# Redesigning a minibinder against a Rhodoblastus protein

The target is a flavin reductase like domain-containing protein from Rhodoblastus.

Target sequence: MIDPKDYRDAMSALASPVHIIATDGKAGPAGLTVTALASVTDSPATLLVCVNRETASAPRFIDNGFFTVNSLAAQDRELSDIFAGRTDEHFEKKFTHGLWKRSVNGQPALLSALACFECKLTEVKDVGTHHIFFGEVLAVARPAAGPSLIYHHRAYGRVGD

Starting minibinder: SSDEELEKMSIEELFEELDSLMKILKALREEVKKGSSSKKWEYFYKLNKELEKVFEELVRRAWAKGDKEGYKKVKKIFYEFQEIIEEIEKNR

The predicted pose of the binder on its target:
């Protein structure tokens, strides 16, 4: 079995766009910075996101059953840090940072996002330490423009200047 | 206003439009406290949609130019907008 440290070190060499996933509903609001996102198919439009099962916000995503994916511009680096925290901070307080509106289906949507994908959570698959959230994309928006925020070599960078 | 019309407006004109729409929203908040109707709720949703378009255009321009001061100004007004929306929604 490969050493987890060797795996993580190798994965850190990949440049990944940074996103905030966000949800609201019967379990309350939550938001979380992620990089583990992939497009699965366009028929029906489907993406996946990987979330550590120990993340305190994960149950809210599952119980609410809907979420947005908000792809970050480089200018939102500070917002990425705020939503990356695994603190005991109340989830509602994170949304006092950044400009959030309600999507068509009532989910938090970031006004400064390069792209916002509004998703229905259709399946949760558990693999080791992580959930895989499968989201059917119900709506998309591209509210802002600018360079993408990237995470590479465990540091922020940018693309598209 | 349409998205195309907003794109043609100056930053100053956009802030003036935002201020005008915010004044109307504050007046609507007081009218909803006096009593509500389906007509008032239809007007509220149209007004809310118009305000969102103006905020989106202002954010888009601030991001495109790296205008941190303009973004701070938009942010302050946006939080006031959110508070008013929440207050109106409590009267549903």
């Amino acid at each position: 079995m490969i050493d987890p440290k060797d795996y993580r070190d190798a994965m850190s060499a990949l440049a990944s766009p940074v996103h905030i996933i966000a949800t609201d509903g019967k379990a309350g609001p939550a938001g979380l910075t992620v990089t583990a996102l992939a497009s699965v198919t366009d028929s029906p439009a489907t993406l996946l996101v990987c979330v550590n099962r120990e993340t305190a916000s994960a149950p809210r995503f599952i119980d609410n059953g809907f979420f947005t994916v908000n792809s970050l511009a480089a200018q939102d680096r500070e917002l990425s840090d705020i939503f990356a925290g695994r603190t005991d901070e109340h989830f509602e307080k994170k949304f006092t940072h950044g400009l959030w509106k309600r999507s068509v289906n009532g989910q938090p949507a970031l006004l400064s996002a390069l792209a916002c994908f509004e998703c229905k959570l259709t399946e949760v698959k558990d693999v080791g330490t992580h959930h895989i959230f499968f989201g059917e994309v119900l709506a998309v928006a591209r509210p802002a423009a600018g360079p993408s925020l990237i995470y590479h070599h465990r540091a922020y960078g940018r693309v598209g200047d | 206003s349409s998205d195309e019309e907003l794109e043609k407006m100056s930053i100053e004109e956009l802030f003036e439009e935002l201020d005008s729409l915010m004044k109307i929203l504050k007046a609507l908040r007081e009218e909803v406290k006096k009593g509500s109707s389906s007509k008032k709720w239809e007007y509220f949703y149209k007004l809310n949609k118009e305000l969102e378009k103006v905020f989106e255009e202002l954010v888009r321009r601030a991001w495109a130019k790296g205008d941190k001061e303009g973004y701070k100004k938009v942010k302050k007004i946006f939080y006031e907008f959110q508070e008013i929306i929440e207050e109106i929604e409590k009267n549903r």

All structures and outcomes here are computed predictions, and none has been tested by experiment.

## Design 1: Asp19→Asn

The binder's Asp19, in helix 2, has no steady contact with the target. Swapping it for asparagine has no predicted effect on binding. Asn19 stays clear of the target too, so the lost charge probably matters little. The starting sequence remains the working design.

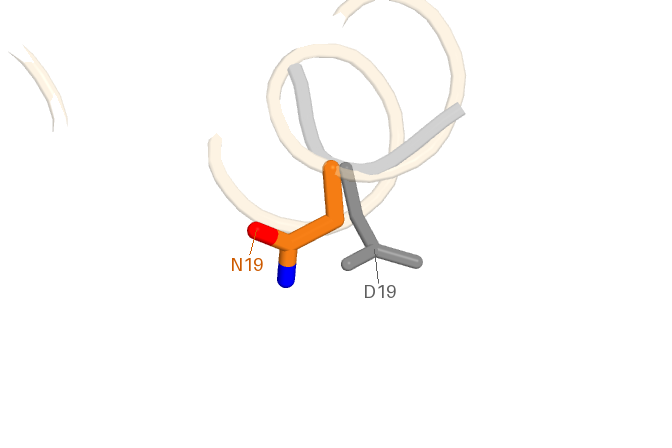
Asp19→Asn, with no target residue near enough to draw; close-ups show old side chains in gray, new ones in orange and target residues in blue. Throughout, dashed lines are the polar contacts of just the one model drawn; the text counts only contacts that most of the models share.

## Design 2: Asp3→Arg/Asn48→Met

Neither Asp3 in the binder's helix 1 nor Asn48 in helix 3 holds a steady contact with the target. With both replaced, the binder is predicted to bind more strongly, and this becomes the working design.

The new side chains make no steady contact either, although the binder's Trp63 now packs against the target's Ala73. That suggests a small change in seating, which cannot be credited to either replacement alone.

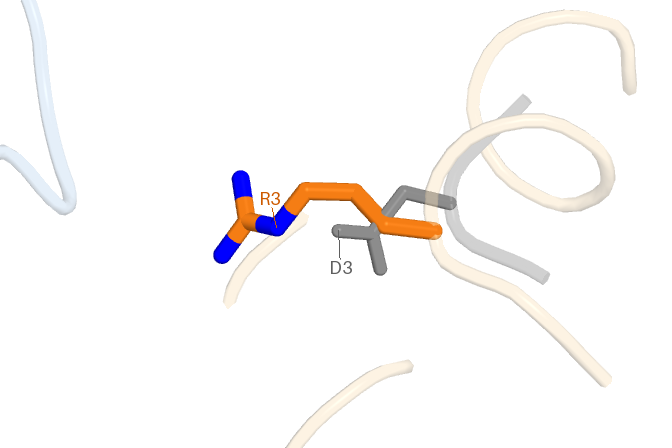
Asp3→Arg, with no target residue close enough to show.

## Design 3: Glu56→Asp/Val59→Ile

In the binder's helix 3, Glu56 forms a salt bridge with the target's Lys101 and leans on Leu111, while Val59 sits against the target's Ser112. Together these replacements produce much weaker predicted binding, and both are dropped.

The binder no longer has a reliable placement. Aspartate keeps the charge but is one carbon shorter and may fall short of the lysine, while the larger isoleucine may crowd the serine. Either could be responsible.

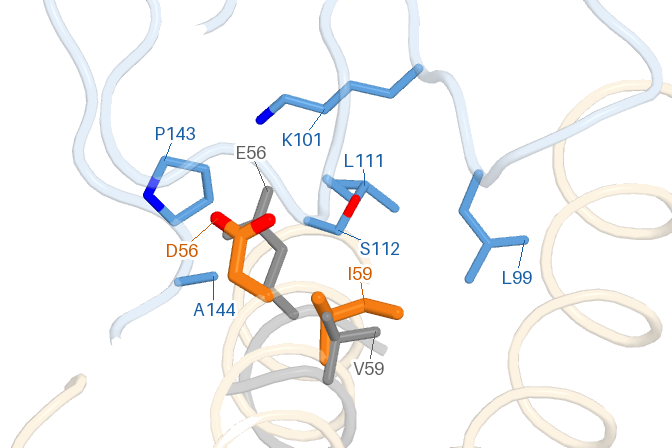
Glu56→Asp/Val59→Ile beside the target's Leu99, Lys101, Leu111, Ser112 and Pro143.

## Design 4: Arg60→Val/Lys75→Arg

Arg60, in the binder's helix 3, grazes the target's Pro143 and Ala144. Lys75, in helix 4, lies against the target's Leu99. The variant is expected to bind far less strongly than the working design and is set aside.

Its position on the target is uncertain, leaving no contacts to interpret. Valine's branched side chain is a poor fit for helices, and arginine's broad tip may sit awkwardly beside Leu99, but the pair does not separate these possibilities.

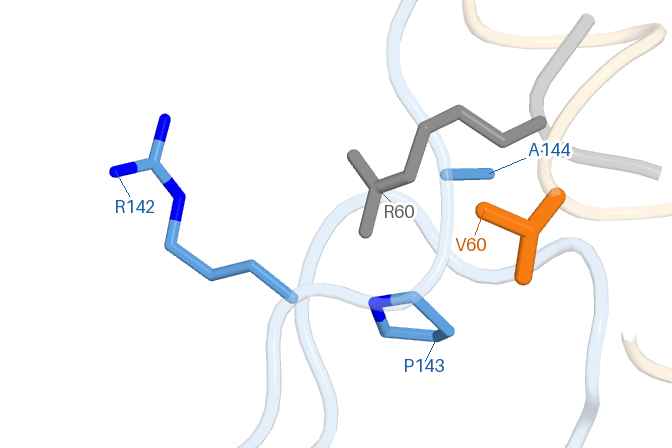
Arg60→Val near the target's Arg142, Pro143 and Ala144.

## Design 5: Glu52→Asp/Arg60→Lys

The binder's Glu52, in helix 3, rests against the target's Lys101, and Arg60 brushes Pro143 and Ala144. Once both are replaced, the modelled interaction is weakened, so the working design stays as it is.

No dependable binding arrangement emerges. Both charges are preserved, which points toward side-chain reach or shape. A shorter acid may lose its hold on Lys101, though Lys60 could also contribute.

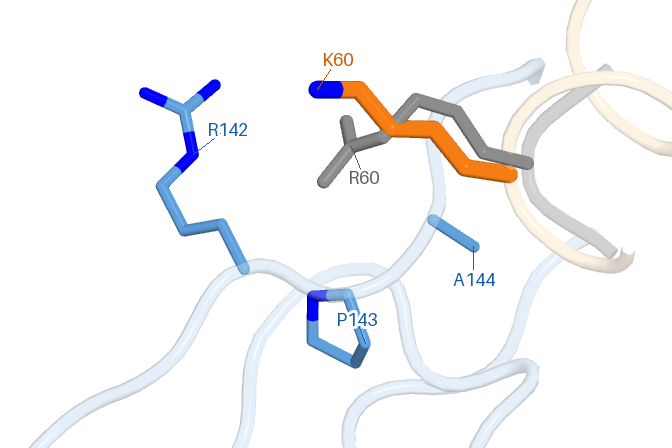
Arg60→Lys alongside the target's Arg142, Pro143 and Ala144.

## Design 6: Trp63→Tyr

Trp63, late in the binder's helix 3, nestles against the target's Ala73, Gln75, Asp76 and Ser112, and makes a backbone hydrogen bond with Gln75. Tyrosine here is predicted to be highly favorable and enters the working design.

Tyr63 keeps all those contacts and adds a hydrogen bond to Asp76. This polar patch of loop seems to suit a ring that covers the surface while offering a hydroxyl to the nearby carboxylate.

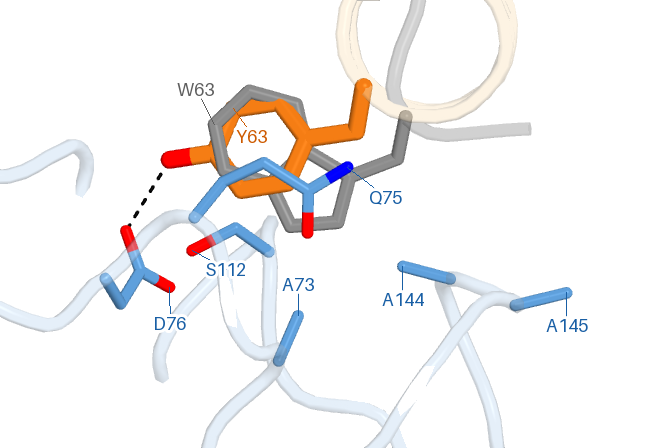
Trp63→Tyr among the target's Ala73, Gln75, Asp76 and Ser112.

## Design 7: Glu86→Asp

Glu86, in the binder's helix 4, has no lasting contact with the target. With aspartate there, the binder is predicted to bind about as strongly as the working design, and the replacement is not kept. Asp86 also makes no steady contact, so shortening this acid probably costs nothing at the interface.

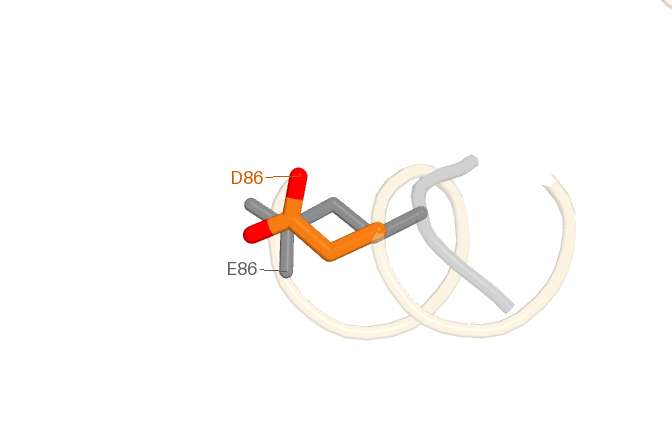
Glu86→Asp, with no target residue within drawing range.

## Design 8: Arg60→Ala

The binder's Arg60 still only skims the target's Pro143 and Ala144. Trimming it to alanine gives tighter predicted binding, and Ala60 is carried forward.

Ala60 has no steady target contact, and the binder's Tyr79 stops packing on the target's Leu99, so added contacts do not explain the gain. Alanine favors helices, and it may spare the loop a bulky, charged neighbor. Arginine is evidently dispensable, which suggests that the losses in designs 4 and 5 came from their other replacements or from valine and lysine themselves.

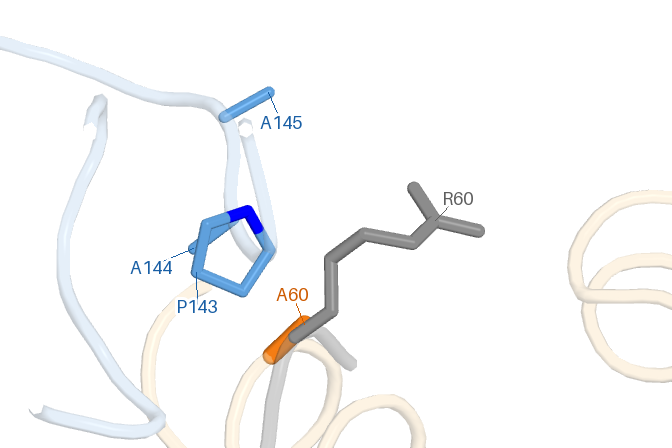
Arg60→Ala facing the target's Pro143, Ala144 and Ala145.

## Design 9: Arg3→Asn

In the current working design, Arg3 reaches from the binder's helix 1 to form a hydrogen bond with the backbone of the target's Pro143. The asparagine variant is expected to bind less strongly, so arginine stays.

Asn3 makes no steady contact. It can donate hydrogen bonds but is probably too short to reach the proline's carbonyl oxygen. This single replacement supports a role for Arg3, while leaving that of Met48 unknown.

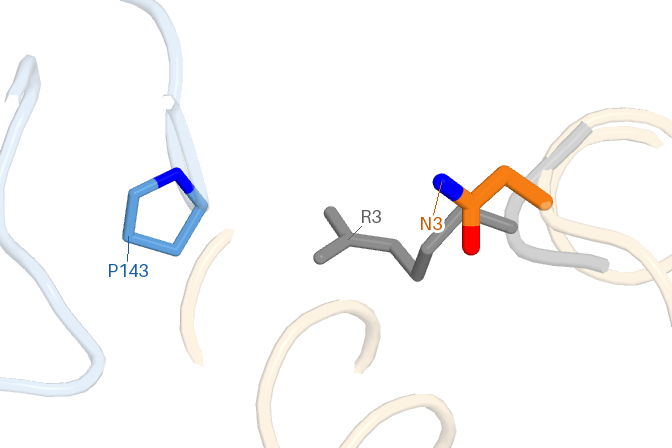
Arg3→Asn with the target's Pro143.

## Design 10: Val74→Phe/Phe78→Tyr

In the binder's helix 4, Val74 just reaches the target's Leu99, while Phe78 packs against Leu99, Trp100 and Leu111. With both replacements made, the predicted interaction is badly undermined, and neither is kept.

Phe74 still only grazes Leu99. Tyr78 retains the packing and forms a hydrogen bond to the backbone of Trp100, while the binder's Gln82 loses its bond to that backbone and Tyr79 returns to Leu99. These contacts do not account for so large a drop. A hydroxyl may be costly in this greasy patch, or Phe74 may strain the binder's own packing.

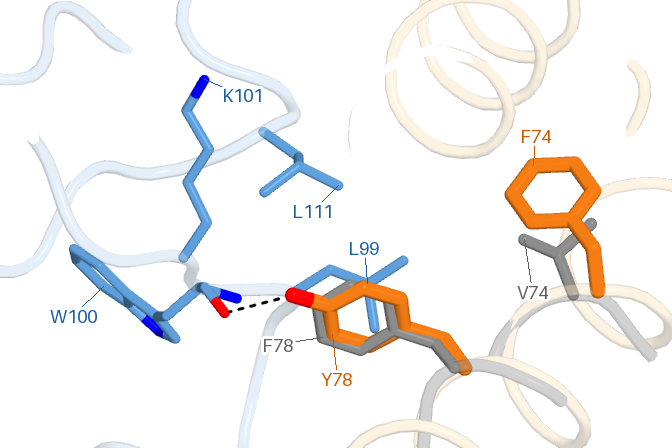
Val74→Phe/Phe78→Tyr against the target's Leu99, Trp100, Lys101 and Leu111.

## Design 11: Tyr79→Asn/Gln82→Met

These helix 4 residues of the binder both form hydrogen bonds to the target's backbone, Tyr79 at Thr96 and Gln82 at Trp100. Replacing them is favorable for predicted binding, and the pair joins the working design.

Both bonds disappear. Asn79 has no steady contact, but Met82 packs against the target's Lys101. The binder's Phe78 now touches that lysine too, and Lys75 bonds to the backbone of Thr96. Helix 4 may have settled into a better fit around the lysine's hydrocarbon stem, though the share of each replacement is unknown.

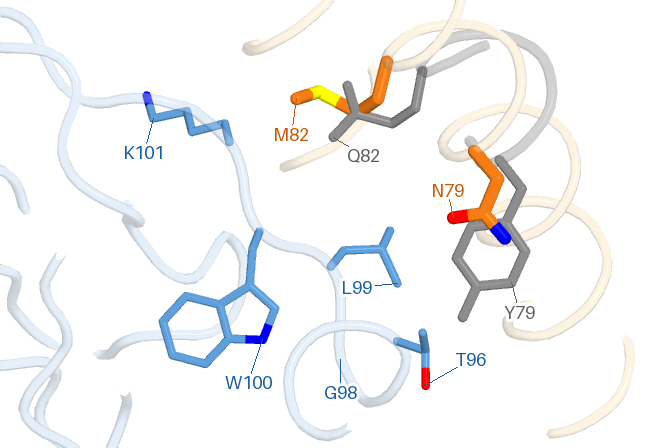
Tyr79→Asn/Gln82→Met along the target's Thr96, Gly98, Leu99, Trp100 and Lys101.

## Design 12: Phe55→Gln

Phe55, in the binder's helix 3, makes only glancing contact with the target's Leu111. With glutamine in its place, the binder is predicted to bind far more weakly than the working design, so phenylalanine stays.

The complex can no longer be modelled with confidence. Such a light contact hardly explains the loss. The nonpolar ring may instead brace the binder's helices and position the residues that face the target.

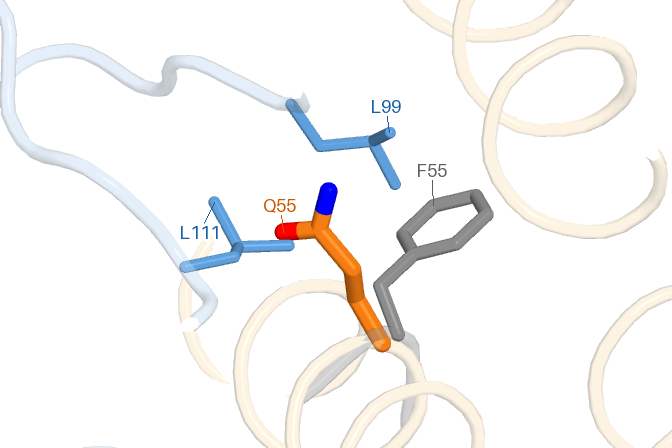
Phe55→Gln, overlaid on the earlier design's pose, near the target's Leu99 and Leu111.

## Design 13: Phe55→Tyr/Glu56→Thr

The binder's Phe55 brushes the target's Leu111, while Glu56 pairs with Lys101 and packs against Leu111 and Pro143. This combination produces much weaker predicted binding and is discarded.

There is no trustworthy placement to inspect. Threonine cannot form the salt bridge, and tyrosine adds a polar group where a plain ring may be needed. Either change could be enough.

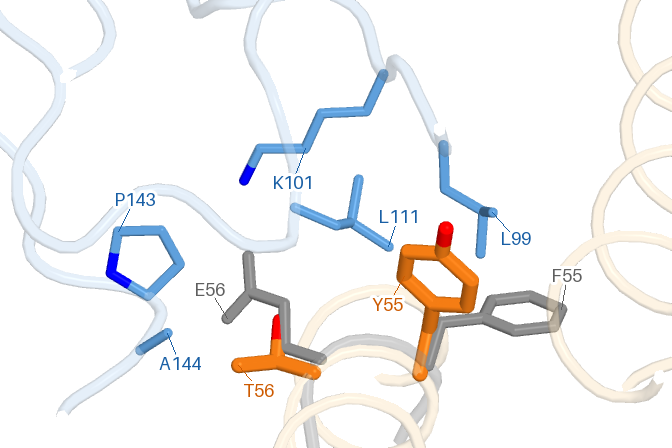
Phe55→Tyr/Glu56→Thr, overlaid on the earlier design's pose, with the target's Leu99, Lys101, Leu111 and Pro143.

## Design 14: Glu52→Ser

The binder's Glu52 now both packs against the target's Lys101 and forms a salt bridge with it. The serine variant is expected to bind far less strongly, so glutamate is retained.

The prediction settles on no clear arrangement. Serine has neither the charge nor the length to engage the lysine in the same way. Together with the aspartate of design 5, this suggests that both properties matter.

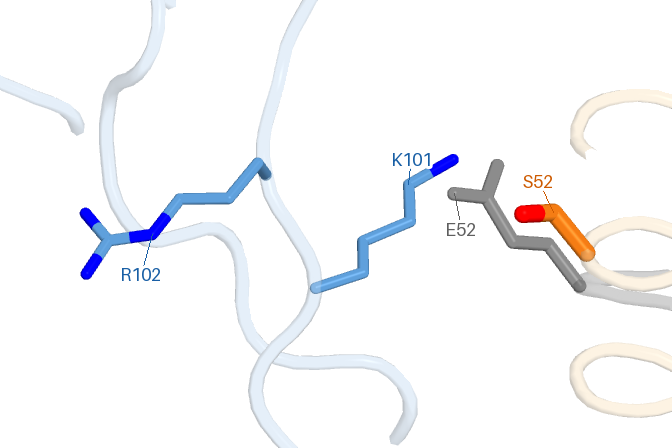
Glu52→Ser near the target's Lys101 and Arg102.

## Design 15: Glu83→Lys

Glu83, in the binder's helix 4, has no steady partner on the target. After this charge reversal, the modelled interaction is essentially preserved, and the working design keeps glutamate. Lys83 finds no partner either, so the position is probably too far from the target for its charge to count.

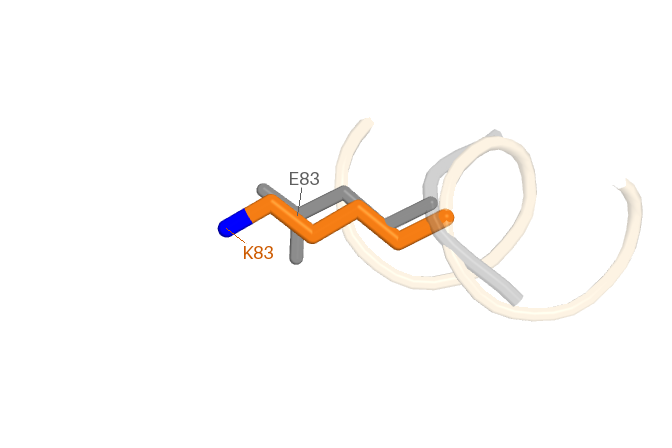
Glu83→Lys, with no target residue near enough to appear.

## Design 16: Ala64→Glu

Ala64, late in the binder's helix 3, lightly touches the target's Gln75. Glutamate here has no appreciable effect on predicted binding and is not adopted. Glu64 only brushes Gln75 as well, and its extra length probably extends into solvent.

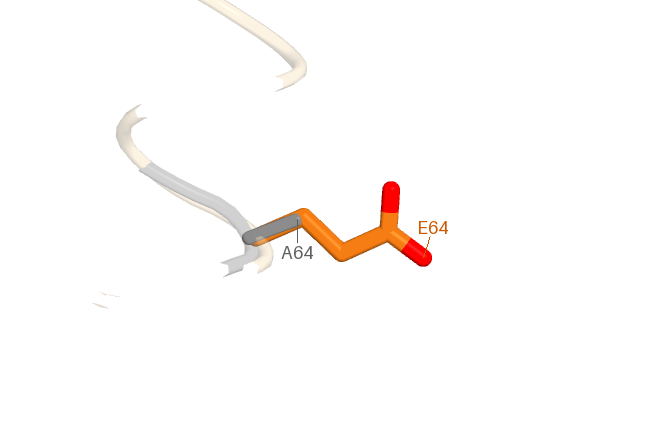
Ala64→Glu, with no target residue close enough to be drawn.

## Design 17: Phe55→Trp/Phe78→Thr

The binder's Phe55 grazes the target's Leu111, while Phe78 lies across Leu99, Trp100, Lys101 and Leu111. With both replaced, the binder is predicted to bind much more weakly, and the working design is unchanged.

No convincing bound arrangement remains. Threonine is probably too small and polar to cover the patch beneath Phe78, and tryptophan may overfill the space at 55. The two effects cannot be separated.

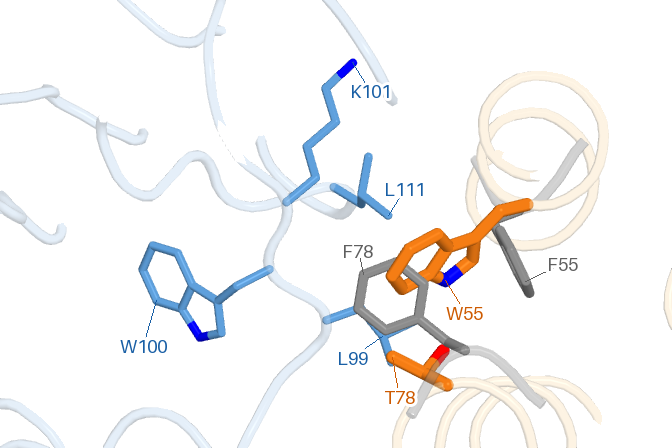
Phe55→Trp/Phe78→Thr next to the target's Leu99, Trp100, Lys101 and Leu111.

## What this target wants from a binder

The best overall is design 11, which carries Asp3→Arg/Asn48→Met/Arg60→Ala/Trp63→Tyr/Tyr79→Asn/Gln82→Met. Its interface is modelled with confidence, and it is predicted to bind far better than the starting minibinder.

Final sequence: SSREELEKMSIEELFEELDSLMKILKALREEVKKGSSSKKWEYFYKLMKELEKVFEELVARAYAKGDKEGYKKVKKIFNEFMEIIEEIEKNR

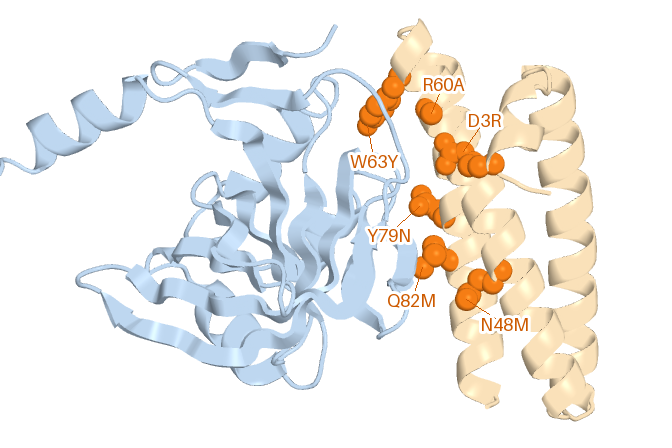
The whole final complex, with the target in pale blue, the binder in pale orange and side chains that differ from the start as orange spheres.

The predictions favor a binder that surrounds the target's Lys101, with long acids at binder positions 52 and 56 meeting its charge and nonpolar Phe78 and Met82 packing against it. Phe78 also covers the target's Leu99, Trp100 and Leu111. The binder's Tyr71 and Lys75 add packing on Leu99, and Val59 rests on Ser112, though none of these three is tested alone.

Around this center, the predictions favor tyrosine at binder position 63 to bond with the target's Asp76, a long donor such as arginine at 3 to reach the backbone of Pro143, and a small alanine at 60. The replacements tried at binder positions 19, 64, 83 and 86 make little difference.

The predictions argue against shortening or neutralizing the binder's Glu52 and Glu56, and against disturbing Phe55 or Phe78. That evidence is most direct for Glu52 and Phe55, since the other two change only in pairs. They also caution against judging by contacts alone: Phe55 scarcely meets the target yet appears essential, while giving up the hydrogen bonds of Tyr79 and Gln82 accompanies stronger predicted binding.